Student: Which surface does this nanobody cover on its target, an OmpH family outer membrane protein from Prevotellaceae?
Target: MKKIFLALMLLAPMAMQAQKIGCVDYDAVAQNLPEFAKAQGDLQALAKQKDNELQEMFTEYQRKAEEYDKTKSTMNATKQQETEQALIELQQKITQARQDAEQELAKEQQDKLTPIQSKVAKAIENVGNNGKYSLIVMKGSMPFISSTLVTDVTSECKTEVLKLK
Starting binder: DVQLVESGGGLVQAGGSLGLSCAASGTKYAFNDMGWYRQAPGKQREMVATSDLFGKTNYADSAKGRFTISRDNAKNTVYLQMNSLKPEDTAVYYCNYRALPLGGSPKDYWGQGTQVTVSS

Structure prediction before any mutation:
């Protein structure tokens, strides 16, 4: 009887440890950084600048196309062909300029947002380690997240992200 | 925001003609497409004709040879001339403005619709 009680007492340390699971609103953490608002504003300003440049090119295309429509009937066939070819070339130039602007915007977005994404990732990692979480999932990435069994660490991550350099 | 005002709908006998007009206001997009769609009762909305910013057109098979789309970029206005109308053309006709922003997704704006009725 005494040896049986001692064996049972030795089995007590084998109790399972519960997993500590957190969730985070990634966008809310990112938006808490002042540089997020600046990056968003800079990208919007760049997109607007490129739109204005394209609008100026289209306005010139429009002017030339309208002038051609008014004067076409008084042109010989050679002049008509030359003018039509010039309009086609301008249209192609505008199309290319739009593609170049899209590529520039995509690169600038990557360059401005990548450091912010790295800070948010580091903040989540620090909160996870400090709070001894086994897993932190993004809100909205799962069909179900328990509001009582999963800890929302968004506020902690918002605070942590502001400490990072 | 973009606002669209259609006009020119009405009642016409088969074989007749109607011209539709749509003026866009509040536009701030360098690149956009404009077009006409229609919806008969109990049917899905379908494309009738579209025009890009440079005047390149696309027509539904049912519209080819009978309908002509044109646009006046100075007035931000799109037109649809409908000839040889058939009872099957009876529908509400909607003006579409498709904004094509840089670095963003296309965004569609719709007019209130104008009724076209073609009697036998």
């Amino acid at each position: 009887m005494k040896k049986i009680f001692l064996a049972l007492m030795l089995l007590a340390p084998m109790a399972m440890q519960a997993q500590k699971i957190g969730c985070v609103d990634y966008d809310a953490v990112a938006q808490n950084l002042p540089e997020f608002a600046k990056a968003q504003g800079d990208l919007q300003a760049l997109a607007k600048q490129k739109d204005n440049e394209l609008q100026e090119m289209f306005t010139e295309y429009q002017r030339k196309a309208e002038e051609y429509d008014k004067t076409k009937s008084t042109m010989n066939a050679t002049k008509q062909q030359e003018t039509e070819q010039a309009l086609i070339e301008l249209q192609q130039k505008i199309t290319q300029a739009r593609q170049d602007a899209e590529q520039e915007l995509a690169k600038e977005q990557q360059d401005k947002l990548t450091p912010i994404q790295s800070k948010v990732a580091k903040a989540i990692e620090n909160v996870g380690n400090n709070g001894k979480y086994s897993l932190i999932v993004m809100k909205g990435s799962m069909p179900f997240i328990s509001s009582t069994l999963v800890t929302d660490v968004t506020s902690e991550c918002k605070t942590e992200v502001l400490k990072l350099k | 925001d973009v606002q669209l005002v259609e006009s020119g709908g009405g009642l016409v006998q088969a074989g007749g003609s109607l011209g539709l007009s749509c003026a866009a206001s509040g536009t701030k997009y360098a690149f956009n497409d404009m077009g006409w769609y229609r919806q008969a009762p109990g049917k899905q909305r379908e494309m009738v004709a579209t025009s890009d910013l440079f005047g390149k057109t696309n027509y539904a098979d049912s519209a080819k040879g009978r309908f002509t789309i044109s646009r006046d970029n100075a007035k931000n206005t799109v037109y649809l001339q409908m000839n040889s109308l058939k009872p099957e053309d009876t529908a509400v006709y909607y003006c579409n403005y498709r904004a094509l922003p840089l670095g963003g997704s296309p965004k569609d704006y719709w007019g209130q619709g104008t009724q076209v009725t073609v009697s036998s």

Tutor: A helical face, where the target's Leu54, Phe58, Tyr61 and Ile94 lie among polar residues such as Asp51, Gln55 and Arg98. Numbering runs sequentially along each chain. Every structure and binding outcome here is computed, not measured.

Student: Suppose K56I and G103F enter the binder. What happens?

Tutor: Probably little change, so the parent sequence stays. In CDR2, Ile56 only grazes the target's Gln91, where lysine had no stable contact. In CDR3, Phe103 rests against the target's Leu43, Gln44 and Ala47, without evident benefit.

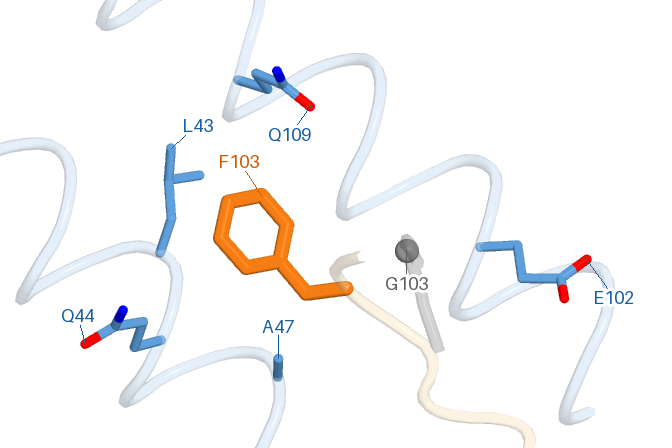
G103F near target Leu43, Gln44 and Ala47, with the old side chain gray, the new orange and target residues blue. These views use one predicted model apiece and draw its polar contacts as dashes; the text follows the consensus of the predictions, so the two can differ.

Student: Is the A30L, F31L mutant going to bind worse?

Tutor: Yes, predictions say worse. In CDR1, Ala30 meets the target's Gln55, and Phe31 its Leu54, Ile94 and Arg98. The mutant has no reliable placement; crowding at 30 or losing the ring could be responsible.

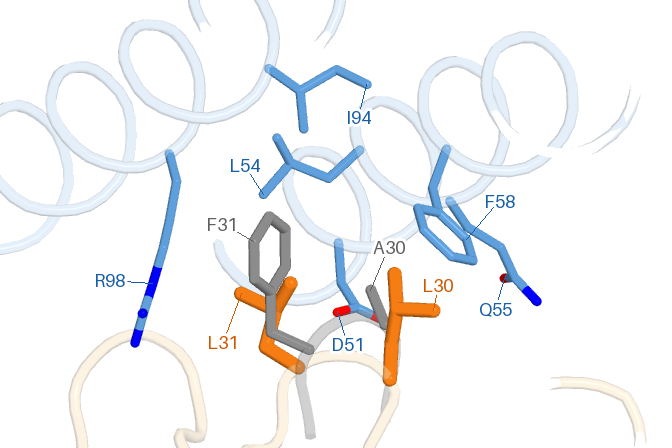
A30L and F31L with target Leu54, Gln55, Ile94 and Arg98.

Student: Might F54Y with L100Y bind more poorly?

Tutor: No, it should bind far better, and becomes the parent sequence. Tyr54 keeps the target's Phe58, Tyr61 and Gln91 but loses Ile94. Tyr100, like leucine, hydrogen-bonds to the target's Arg98 through its backbone. Binder Ala30 gains a backbone bond to Asp51, while Leu102 leaves Arg98. Neither swap can be credited alone.

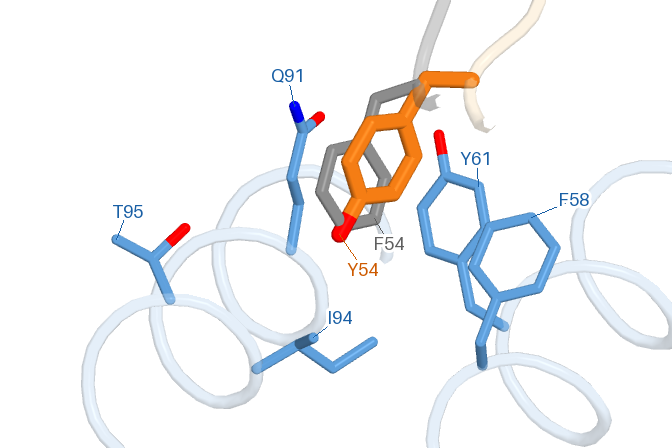
F54Y beside target Phe58, Tyr61, Gln91 and Ile94.

Student: What do L53M and Y54F do to affinity?

Tutor: They raise predicted affinity, and both carry forward. Met53 lies against the target's Phe58, as leucine did, and Phe54 recovers Ile94, a hydrophobic neighbor that may prefer no hydroxyl. Binder Ala30 and Phe31 now reach Phe58, framework Asn73 leaves it, and Leu102 regains Arg98.

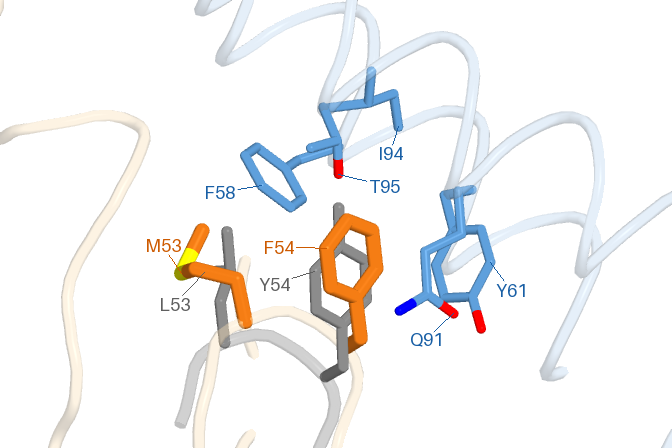
L53M and Y54F with target Phe58, Tyr61 and Ile94.

Student: Suppose we introduce A30L and L102R?

Tutor: Binding would probably weaken greatly, with no dependable pose. Ala30 fits closely against the target's Asp51, Leu54, Gln55 and Phe58, so leucine may crowd it. Arg102 would put positive charge near the target's Lys50 and Arg98, where leucine nestles.

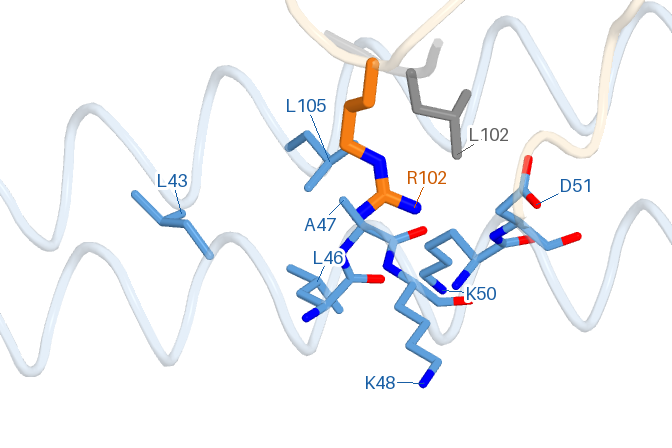
L102R laid onto the earlier design's pose, near target Lys50, Asp51 and Leu105.

Student: Is the F31V, Y100M mutant going to bind worse?

Tutor: Yes, far worse in prediction, and its position is uncertain. Valine is probably too short to replace Phe31 across the target's Leu54, Phe58, Ile94 and Arg98, though losing Tyr100 may also matter.

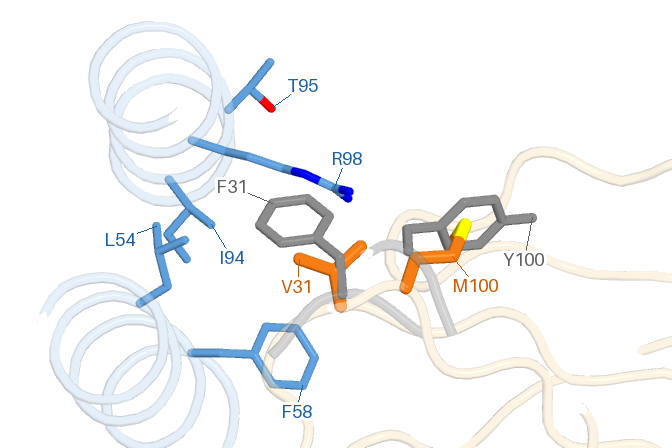
F31V and Y100M with target Leu54, Phe58, Ile94 and Arg98.

Student: Might Y100K with G103F bind more poorly?

Tutor: Yes, much poorer binding is expected. Lys100 keeps the backbone bond to the target's Arg98, but their charges may repel. Phe103 trades glycine's backbone bond to the target's Glu102 for contacts around Gln44, and binder Ala30 and Phe31 lose Phe58.

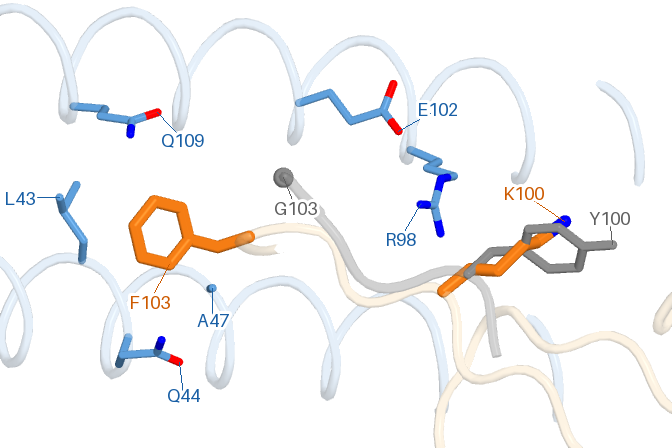
Y100K and G103F with target Gln44, Arg98 and Glu102.

Student: What do Y29F and P101S do to affinity?

Tutor: They lower it sharply in the model. Both positions touch the target only lightly, yet binder Ala30 loses its Asp51 bond and, along with Phe31, its Phe58 contact. Perhaps the hydroxyl or the rigid proline helps shape the loops.

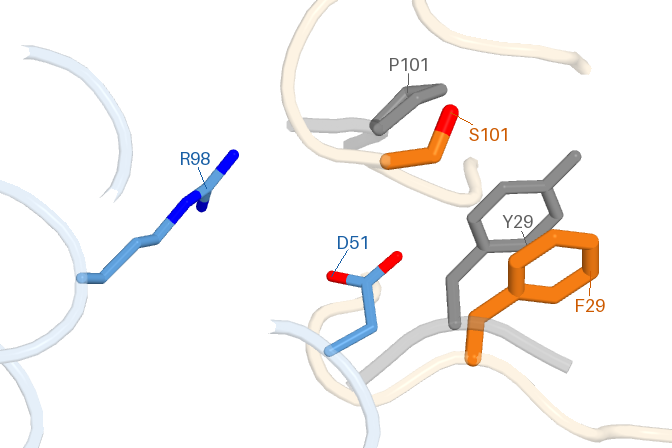
Y29F and P101S with target Asp51 and Arg98.

Student: Suppose Y29S and F54I go in?

Tutor: Binding would likely fall steeply, and no convincing pose emerges. Tyr29 only brushes the target's Asp51 and Gln55, while branched isoleucine may not replace Phe54's flat ring against Phe58 and Tyr61.

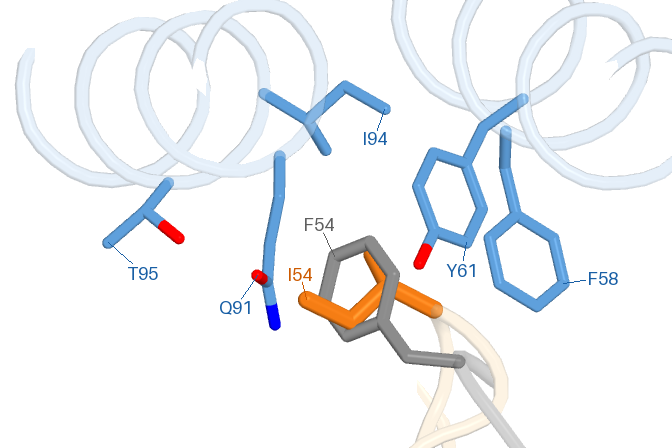
F54I beside target Phe58, Tyr61, Gln91 and Ile94.

Student: Is the Y29F, M53L mutant going to bind worse?

Tutor: Yes, far worse, as modelled. Both positions keep their contacts, but the target's Phe58 exchanges binder Ala30 and Phe31 for Asn73. Flexible methionine may let CDR1 settle closer, though Y29F could equally be responsible.

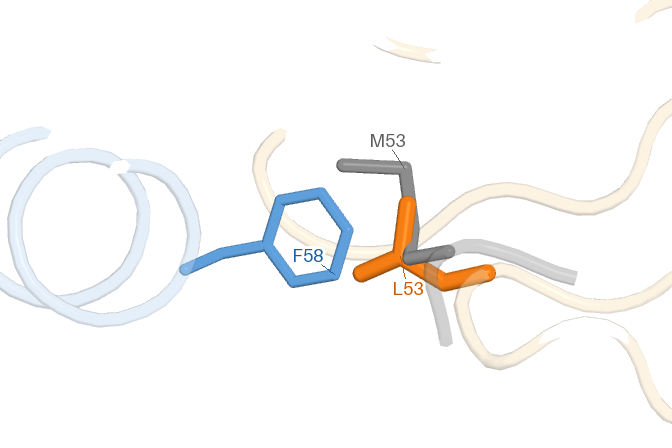
M53L beside target Phe58.

Student: Might K28L bind more poorly?

Tutor: No, it should bind better, and joins the parent sequence. Lys28 skims the target's Asp51 and Gln55, whereas Leu28 hydrogen-bonds to Gln55. That bond uses the backbone, so leucine presumably helps by positioning CDR1.

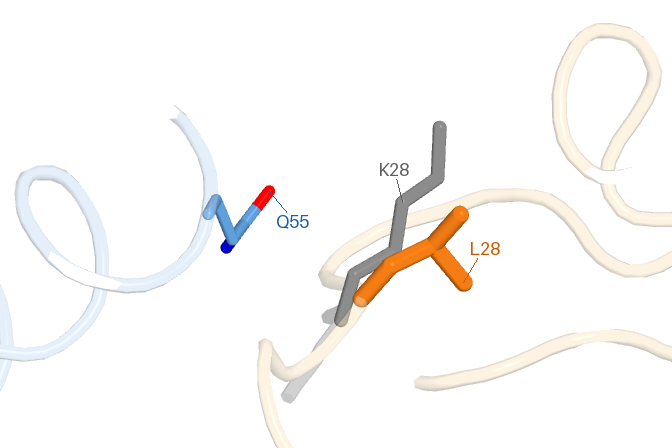
K28L beside target Gln55.

Student: What does K107E do to affinity?

Tutor: Nothing meaningful is predicted, so Lys107 stays. Neither side chain at this CDR3 position has lasting target contact, which probably makes the charge reversal harmless.

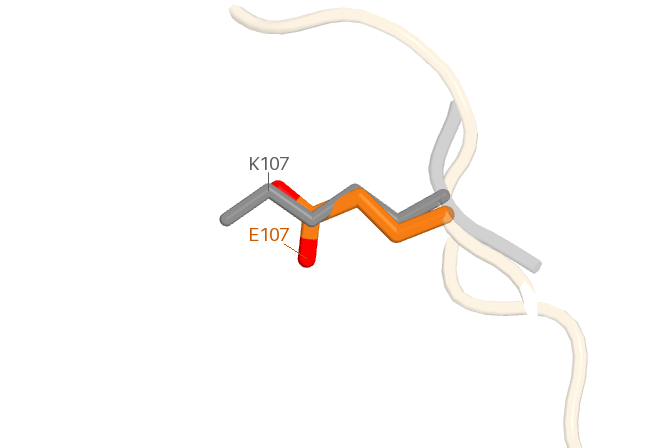
K107E, with no target residue close enough to draw.

Student: Suppose L28Q and A30D are introduced?

Tutor: Binding would probably weaken severely, and the pose shifts. Gln28 loses the bond to the target's Gln55, and Asp30 abandons alanine's contacts, merely grazing Gln91. Repulsion from the target's Asp51 is a plausible cause.

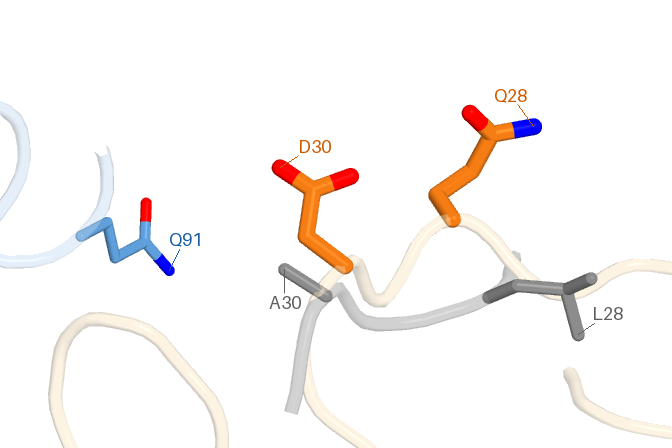
L28Q and A30D with target Gln91, the old binder laid onto the new pose.

Student: Is the Y29W, F31Y mutant going to bind worse?

Tutor: Yes, it is predicted to be far worse. Trp29 just brushes the target's Asp51. Tyr31 keeps Arg98 but loses Leu54, Phe58 and Ile94, suggesting a hydroxyl suits that hydrophobic patch poorly. Backbone bonds from binder Leu28 and Pro101 also vanish.

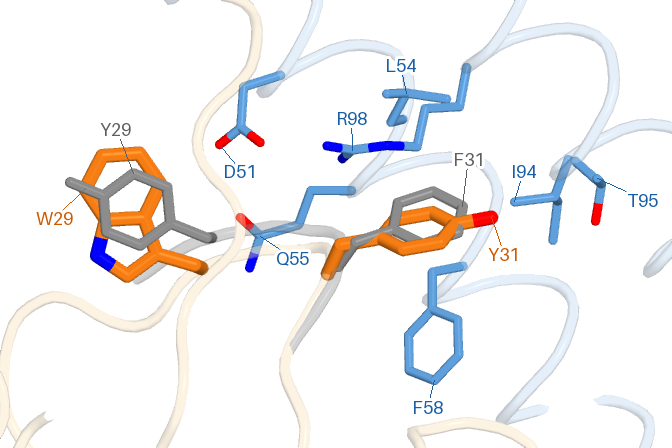
Y29W and F31Y with target Asp51, Leu54, Phe58, Ile94 and Arg98.

Student: Might Y100F with L102E bind more poorly?

Tutor: Yes, much poorer binding is expected, with no trustworthy placement. Glu102 would replace leucine's hydrophobic contacts with a charge near the target's Asp51 and Glu102. The cost of removing Tyr100's hydroxyl can't be separated out.

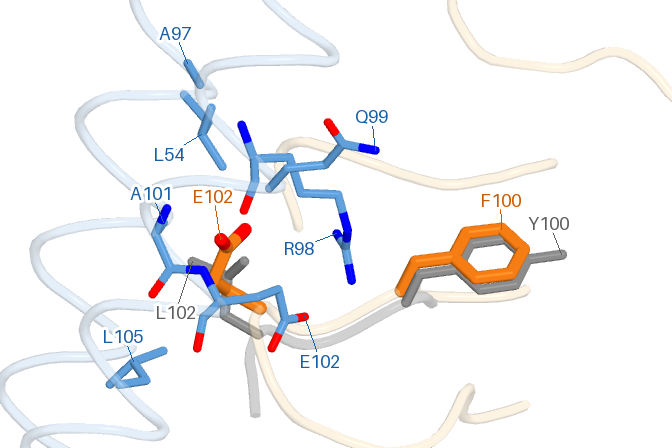
Y100F and L102E laid onto the earlier design's pose, near target Leu54, Arg98 and Glu102.

Student: Which design is best overall?

Tutor: The one carrying K28L, L53M and L100Y. It is predicted to bind far better than the start, with moderate confidence in its interface.
Final binder: DVQLVESGGGLVQAGGSLGLSCAASGTLYAFNDMGWYRQAPGKQREMVATSDMFGKTNYADSAKGRFTISRDNAKNTVYLQMNSLKPEDTAVYYCNYRAYPLGGSPKDYWGQGTQVTVSS

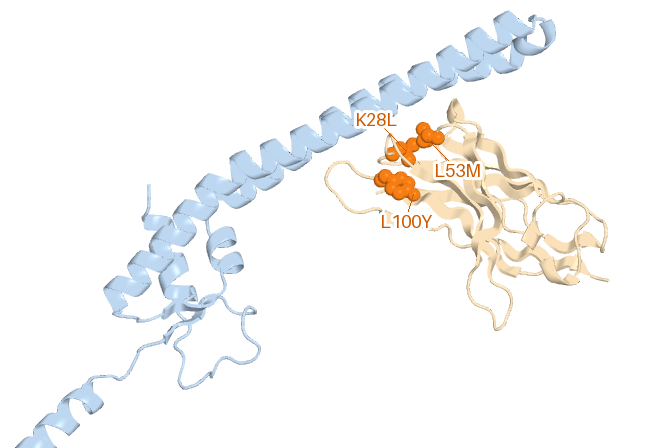
The final complex, target pale blue and binder pale orange, with side chains that differ from the start as orange spheres.

Student: So what does this target want?

Tutor: The predictions favor hydrophobic coverage around its Phe58, from the binder's small Ala30, aromatic Phe31 and Phe54, and flexible Met53, with Leu102 spanning its Leu54 and Leu105. Backbone hydrogen bonds complete the interface: binder Leu28 to target Gln55, Ala30 to Asp51, Tyr100 and Pro101 to Arg98, and Gly103 to Glu102.

They favor keeping Tyr29 and Tyr100, and avoiding bulk or charge at binder position 30, anything but phenylalanine at 31, a nonaromatic residue at 54, and either charge at 102. Those cautions come from paired swaps, so individual blame remains an inference.